# Editing a minibinder against an Actinomycetes DNA-methyltransferase

The starting design is a helical, 79-residue minibinder that lays its third helix against a DNA-methyltransferase from Actinomycetes, with its other helices touching nearby. Every structure and outcome here is computed, and none is measured in a laboratory.

Target, possibly a single domain of the enzyme: MVTTDEQIERVRELVASVPAGRVATYGDIAGAAGLSSARTVGWIMRTDSADLPWHRVVPASGRPASHLARRQLARLELEGVPISGDRIDLTRARHRFPPGSGEHGGEPRADDE

Starting binder: SMTEEEKLIEKFKPFAVEFISEQMKKKKFSEEQIKYLNDSKKEILEAGPDDVYYYVAPAATVPGDDSLMEAFDEFFENN

In silico complex, binder last:
């Protein structure tokens, strides 16, 4: 049973790695971090995300929380995320986390900007 | 047959709606805050299990009032 500064840092690293133009869900991040539930992700996003691209973390439904919707959608739209009305198109924008350890993140691969 | 987390979420939803409604009776909130609280009740009730924690996280941001955050955290700690 491990409380885990390591889990917190892993979740933060995963959120930070979502590039502009892509989105992830709380469940995506939990799965990539090896967590069985998104509860820990939710806690971290509430308490320790001011310096993270929190707007790229979206609900699986694609419908942002009403009071944040305008701000979150505007930021995503500027980054090129496809949006239909008030709904984020996860089919087109969903980020895939690479398998393996988050400890060695940061090396770009097939970047053809 | 529901998982333990799904059972917890199904208990949480009516608690959250009732707690928000009680706060709205007891306190003065701005028109904007009232809209936010009413929207949050609907969003929490309608959320799938994967999304509930997303909608709860922004719901804790009522400026100048930590009561929702404290109550929701206490619920999950006690259950």
């Amino acid at each position: 049973m491990v409380t885990t500064d390591e889990q917190i840092e892993r979740v933060r690293e995963l959120v930070a790695s979502v590039p502009a133009g892509r989105v992830a869900t709380y469940g995506d991040i939990a799965g990539a971090a090896g967590l069985s539930s998104a509860r820990t992700v939710g806690w971290i996003m509430r308490t320790d995300s001011a310096d993270l691209p929190w707007h790229r973390v979206v609900p699986a439904s694609g419908r942002p929380a009403s009071h944040l919707a305008r701000r979150q959608l505007a930021r995503l739209e500027l980054e090129g995320v496809p949006i239909s009305g008030d709904r984020i198109d996860l089919t087109r924008a969903r980020h895939r986390f690479p398998p393996g350890s988050g400890e060695h993140g940061g090396e770009p691969r097939a970047d053809d900007e | 047959s529901m998982t333990e987390e799904e059972k917890l979420i199904e208990k949480f939803k009516p608690f959250a709606v009732e707690f928000i409604s009680e706060q709205m009776k007891k306190k003065k909130f701005s028109e904007e805050q009232i809209k936010y609280l009413n929207d949050s009740k609907k969003e929490i009730l309608e959320a799938g299990p994967d999304d509930v924690y997303y909608y709860v996280a922004p719901a804790a941001t009522v400026p100048g009032d930590d009561s929702l955050m404290e109550a929701f955290d206490e619920f999950f700690e006690n259950n």

Binder helix 2 meets the target loop running from Val57 to Leu68, helix 4 meets the target helix bearing Arg39 and Arg46, and helix 3 touches both.

## Tyr54Leu

Binder Tyr54, in helix 3, nestles among target Tyr26, Val58, Pro59, Pro64 and Ala65, hydrogen bonding to Gln72 and the Ala65 backbone. Would leucine be expected to raise or lower binding?

Lower it sharply, most likely. The variant has no reliable pose, perhaps because leucine lacks the ring's reach and its hydroxyl. The starting design remains the current lead.

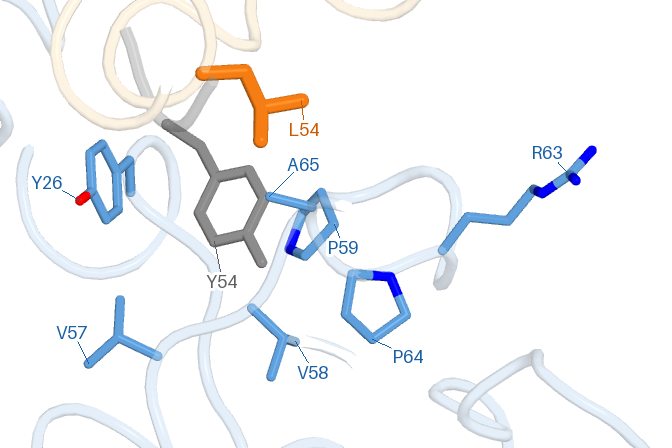
Tyr54Leu overlaid on the earlier pose near target Tyr26, Pro59 and Ala65, with the old side chain gray, the new orange and target residues blue. Dashes in these pictures mark polar contacts in a single prediction; only those that persist from model to model count as bonds in the text.

## Asp51Ala

Binder Asp51, in helix 3, touches target Pro59 and Ala60 and hydrogen bonds to the backbone of Ala60 and Ser61. Should we worry about alanine here?

Yes, binding is predicted to worsen greatly. No dependable placement emerges, suggesting that the carboxylate anchors the binder to this loop.

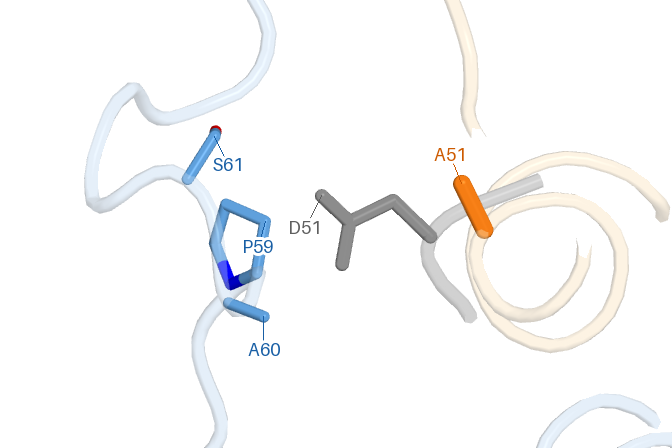
Asp51Ala overlaid on the earlier pose beside target Pro59, Ala60 and Ser61.

## Pro58Asn

Binder Pro58, in helix 3, rests against target Ala65 and His67. Suppose it became asparagine: what would happen to binding?

It is predicted to improve. Asn58 hydrogen bonds to target Tyr26, bonds through its backbone to His67 and touches Leu68, while binder Ala57 gains contacts too. Replacing proline may relax the helix as well as add polar groups. This becomes the current lead.

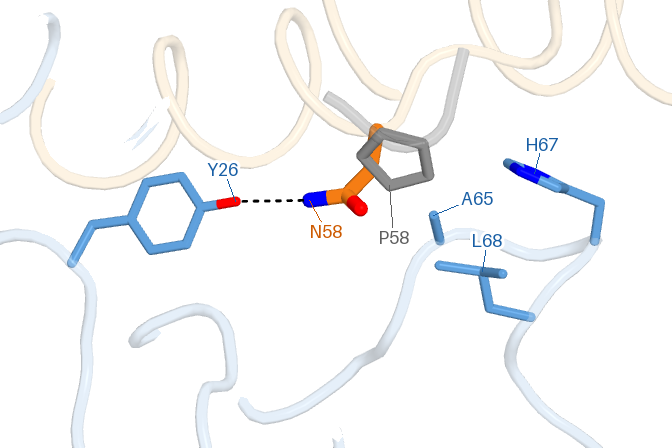
Pro58Asn with target Tyr26, Ala65, His67 and Leu68.

## Tyr54Gly

Binder Tyr54 still lies between target Tyr26 and the loop. If we introduced glycine, should we expect improvement?

No, expect a steep decline. Gly54 only grazes target Tyr26 and loses the loop contacts, presumably because no side chain fills the space.

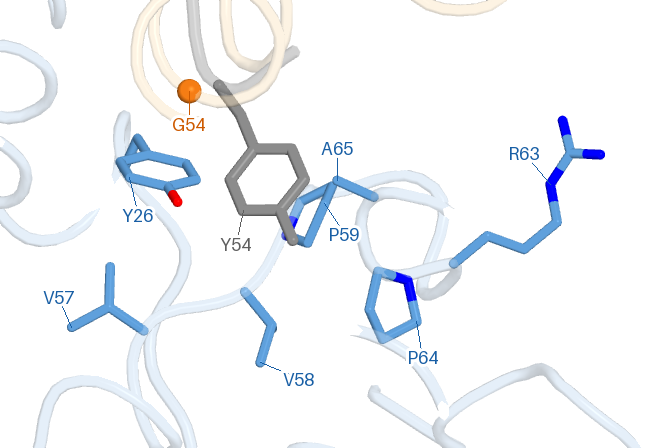
Tyr54Gly with target Tyr26, Val58, Pro59, Pro64 and Ala65.

## Tyr36Leu/Tyr53Phe/Asp73Lys

Binder Tyr36 (helix 2) touches target His67, binder Tyr53 (helix 3) touches target Ala38 and Arg39, and binder Asp73 (helix 4) now forms a salt bridge with that arginine. Would leucine, phenylalanine and lysine, respectively, raise or lower binding?

Neither; predicted binding is about the same. Leu36 and Phe53 keep their partners, while Lys73 lies against target Trp43. A new salt bridge from binder Glu5 to target Arg39 may offset the lost one. These edits are not kept.

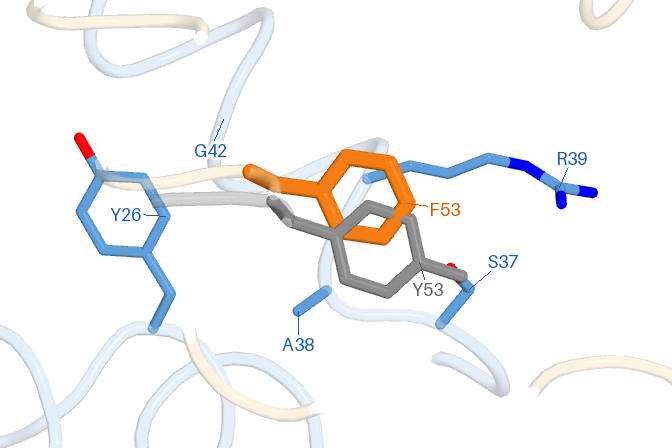
Tyr53Phe with target Tyr26, Ala38 and Arg39.

## Asp51Met

Binder Asp51 holds the target backbone at Ala60 and Ser61. Is methionine cause for concern?

Yes, predicted binding is far worse, with no trustworthy pose. A flexible, nonpolar side chain probably cannot replace those hydrogen bonds.

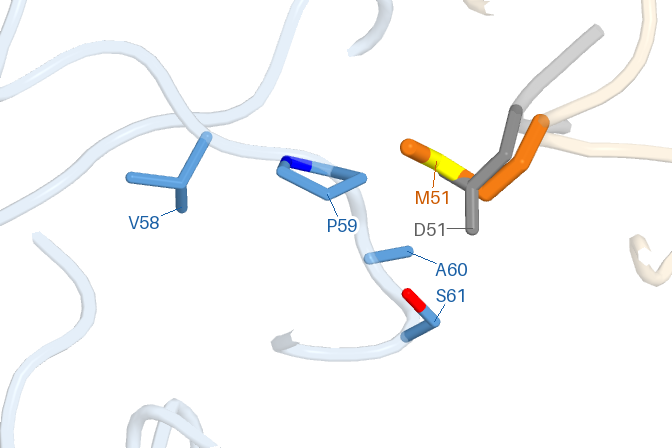
Asp51Met overlaid on the earlier pose beside target Val58 through Ser61.

## Ala60Ser/Pro63Met/Glu70Tyr

In binder helix 3, Ala60 touches target His67 and Pro63 has no steady partner; in helix 4, Glu70 just brushes target Trp43. What would happen with serine, methionine and tyrosine in their places?

Modelled binding improves, making this the current lead. Ser60 meets target Arg46, Tyr70 leans on target Trp43, and Met63 makes no lasting contact. Binder Asn58 loses its bond to target Tyr26 and rearranges against Ala65 and His67. Aromatic packing on the tryptophan could help, but no single edit can take the credit.

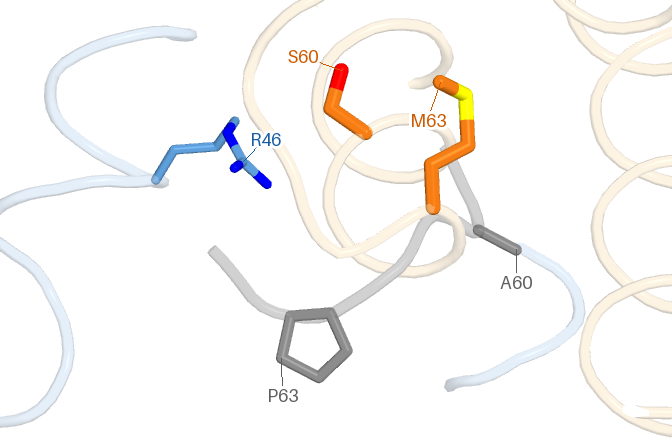
Ala60Ser/Pro63Met with target Arg46, the old binder overlaid on the new pose.

## Glu5Arg/Tyr54Ala/Asp73Asn

Binder Glu5 (helix 1) hydrogen bonds to target Ser37, binder Tyr54 sits against the target loop, and binder Asp73 engages target Arg39 and Trp43. Should we expect arginine, alanine and asparagine to improve the binder?

No, expect a large decline, with no convincing pose. Losing the Tyr54 ring could suffice, given the earlier single edits, though the other changes may contribute.

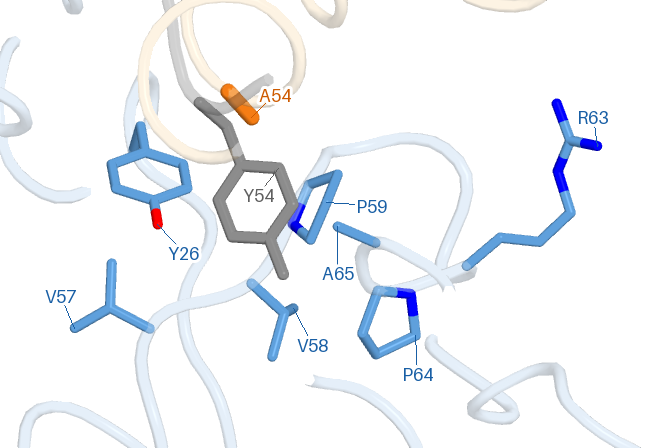
Tyr54Ala with target Tyr26, Pro59, Pro64 and Ala65.

## Asp39Glu

Binder Asp39, in helix 2, touches and hydrogen bonds to target Ser66. Would the longer glutamate be expected to raise or lower binding?

Neither, most likely, so the current lead stands. Glu39 keeps the contact without the bond, while binder Glu43 gains a bond to Ser66 that may compensate.

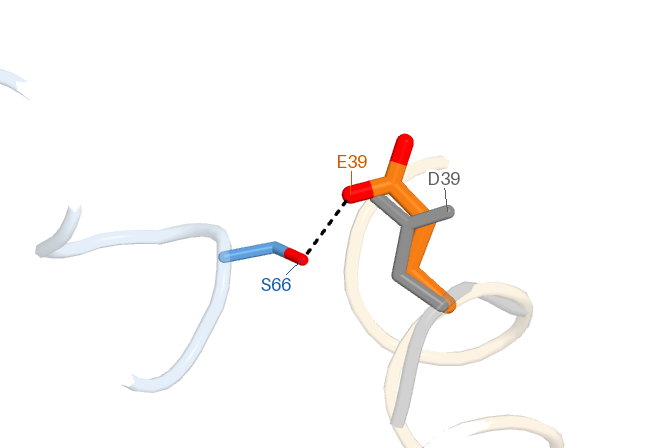
Asp39Glu with target Ser66.

## Ala57Ser

Binder Ala57, in helix 3, fits against target Gly42 and Arg46. Should adding a hydroxyl worry us?

Yes, binding is predicted to worsen. Ser57 hydrogen bonds to Arg46, but binder Tyr53, Tyr54 and Ser60 each lose some packing. This spot may prefer a nonpolar group.

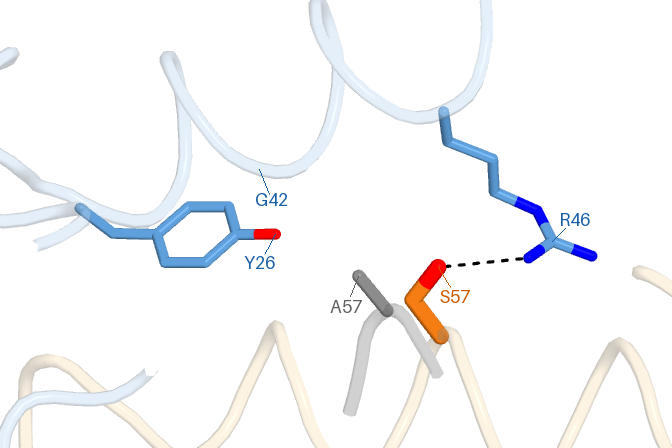
Ala57Ser with target Tyr26, Gly42 and Arg46.

## Tyr53Gln

Binder Tyr53 now touches target Tyr26, Ala38 and Arg39 and hydrogen bonds to Ser37. Suppose glutamine replaced it: how would binding respond?

Little change is predicted, and tyrosine stays. Gln53 loses the bond but keeps the packing and reaches target Gly42, so the ring seems dispensable.

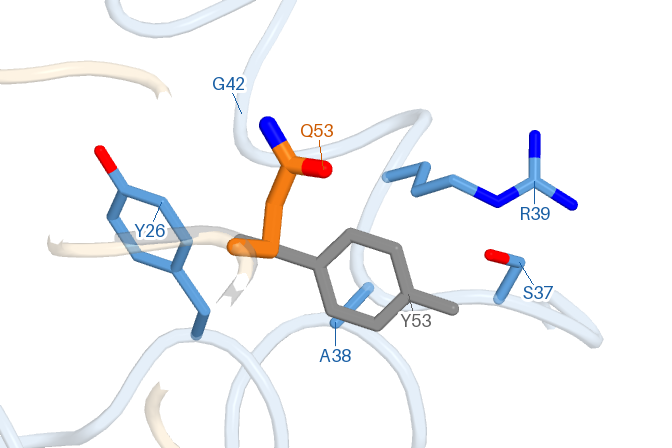
Tyr53Gln with target Tyr26, Ser37, Ala38, Arg39 and Gly42.

## Ala57Ile

Binder Ala57 offers target Gly42 and Arg46 only a methyl side chain. Should we expect isoleucine to do better?

No, expect a decline. Ile57 adds contact with target Tyr26, but binder Ser60 leaves target Arg46. The branched side chain may crowd its neighbors in this design.

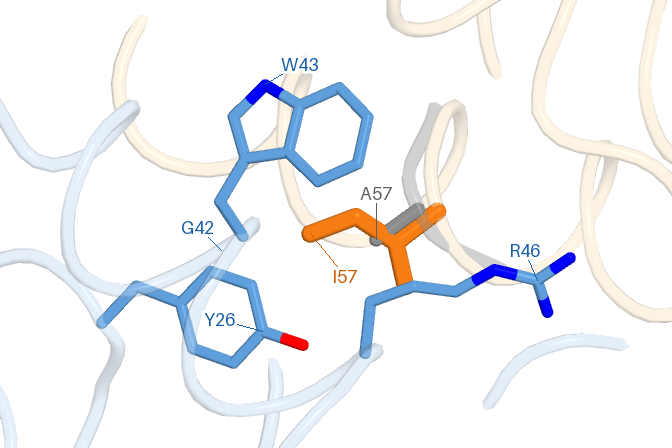
Ala57Ile with target Tyr26, Gly42, Trp43 and Arg46.

## Lys35Leu/Tyr36Asn/Asp51Tyr

In binder helix 2, Lys35 skims target Ser66 and Tyr36 covers target Ser66 and His67; binder Asp51 bonds to the loop backbone. Would leucine, asparagine and tyrosine raise or lower predicted binding?

Lower it greatly, leaving the placement uncertain. Losing Asp51 is a plausible cause, although this step does not separate the edits.

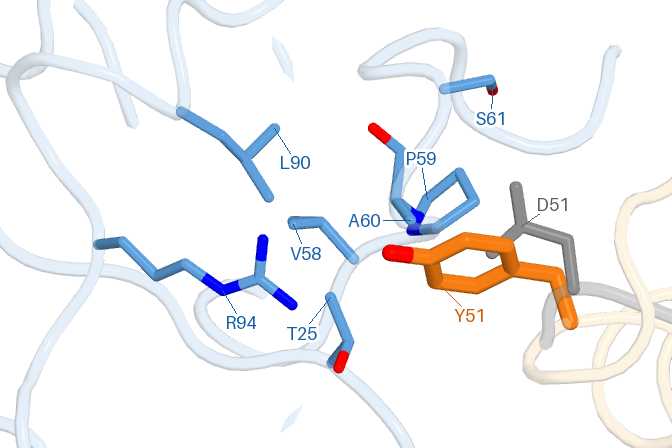
Asp51Tyr overlaid on the earlier pose near target Pro59, Ala60 and Ser61.

## Glu77Arg

Binder Glu77, in helix 4, hydrogen bonds to the backbone of target Met1. Should we fear reversing its charge?

No, predicted binding hardly moves. Arg77 only just reaches Met1, suggesting that the bond matters little. The current lead is unchanged.

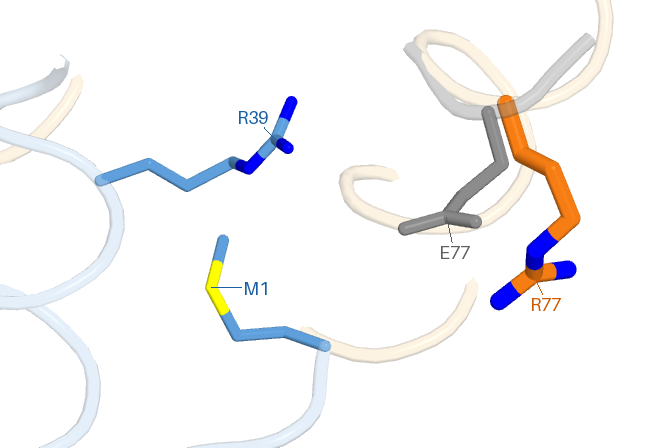
Glu77Arg with target Met1 and Arg39.

## Phe72Met

Binder Phe72, in helix 4, lies against target Arg39. What would methionine do to binding?

It is predicted to improve it, and this becomes the current lead. Met72 touches the same arginine, so the contacts do not explain the gain; a flexible side chain may simply fit better.

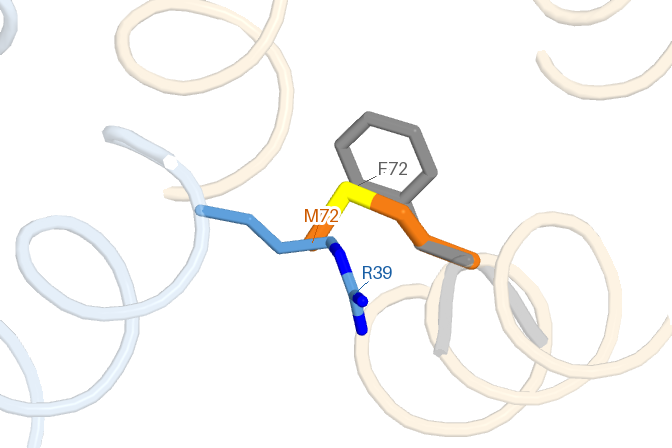
Phe72Met with target Arg39.

## Ala57Ile alongside Met72

Binder Ala57 still contacts target Gly42 and Arg46. With binder Met72 present, should we expect isoleucine to help?

No, expect no meaningful change, so alanine stays. Ile57 again reaches target Tyr26, but binder Ser60 now keeps its contact and binder Tyr54 gains a bond to target Gln72. The cost of bulk here seems to depend on the surroundings.

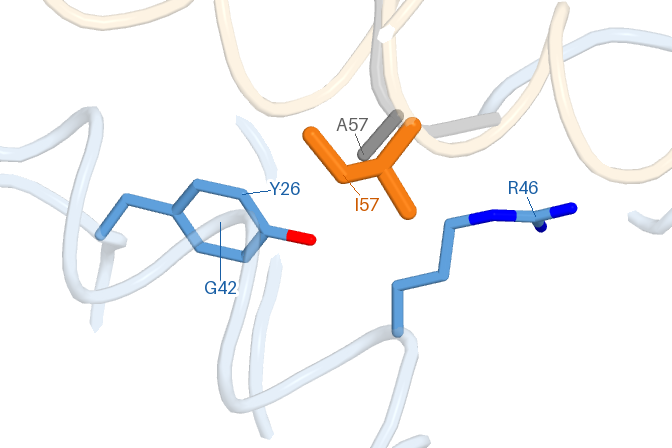
Ala57Ile with target Tyr26, Gly42 and Arg46.

## Tyr53Glu

Binder Tyr53 rests on target Ala38 and Arg39. Would glutamate be expected to raise or lower binding?

Neither, most likely, and it is not kept. Glu53 touches the same residues without forming a salt bridge, which suggests a tolerant position.

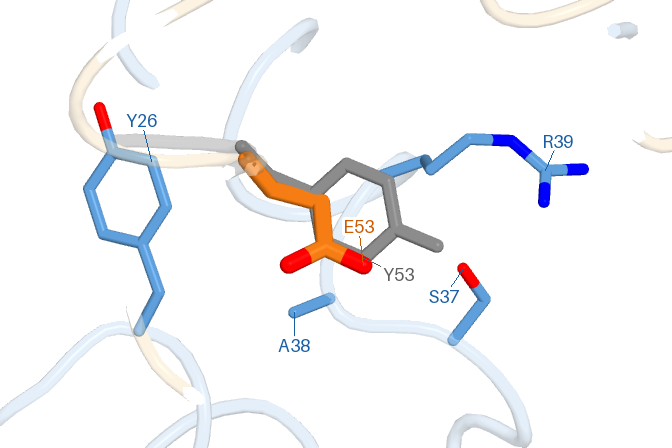
Tyr53Glu with target Tyr26, Ser37, Ala38 and Arg39.

## Pro58Asn/Ala60Ser/Pro63Met/Glu70Tyr/Phe72Met

The best design overall carries these edits. It is predicted to be far better than the start, with a confidently modelled interface.

Final binder: SMTEEEKLIEKFKPFAVEFISEQMKKKKFSEEQIKYLNDSKKEILEAGPDDVYYYVANASTVMGDDSLMYAMDEFFENN

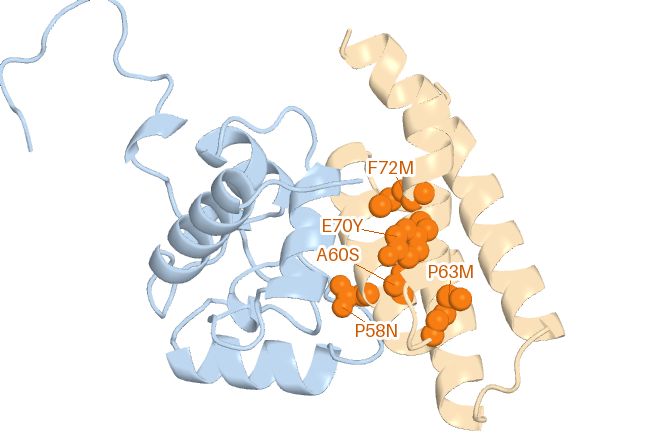
The final complex, target pale blue and binder pale orange, with side chains that differ from the start as orange spheres.

## What this target wants

The predictions favor two helix 3 anchors against the target loop: aspartate at binder position 51, to hydrogen bond with the backbone, and tyrosine at 54, to pack between the loop and target Tyr26. Every variant replacing either fares far worse.

Nearby, they favor asparagine over proline at binder position 58 and alanine at 57, where serine hurts and isoleucine is neutral at best. Against target Arg39, methionine is preferred to phenylalanine at binder position 72. Binder Ser60, Met63 and Tyr70 are favored as a set, with the serine on target Arg46 and the tyrosine on target Trp43.

Binder position 53 accepts aromatic, polar and acidic side chains, and positions 39 and 77 tolerate the edits tried. The predictions argue against sacrificing either anchor, or adding a contact at the expense of neighboring packing.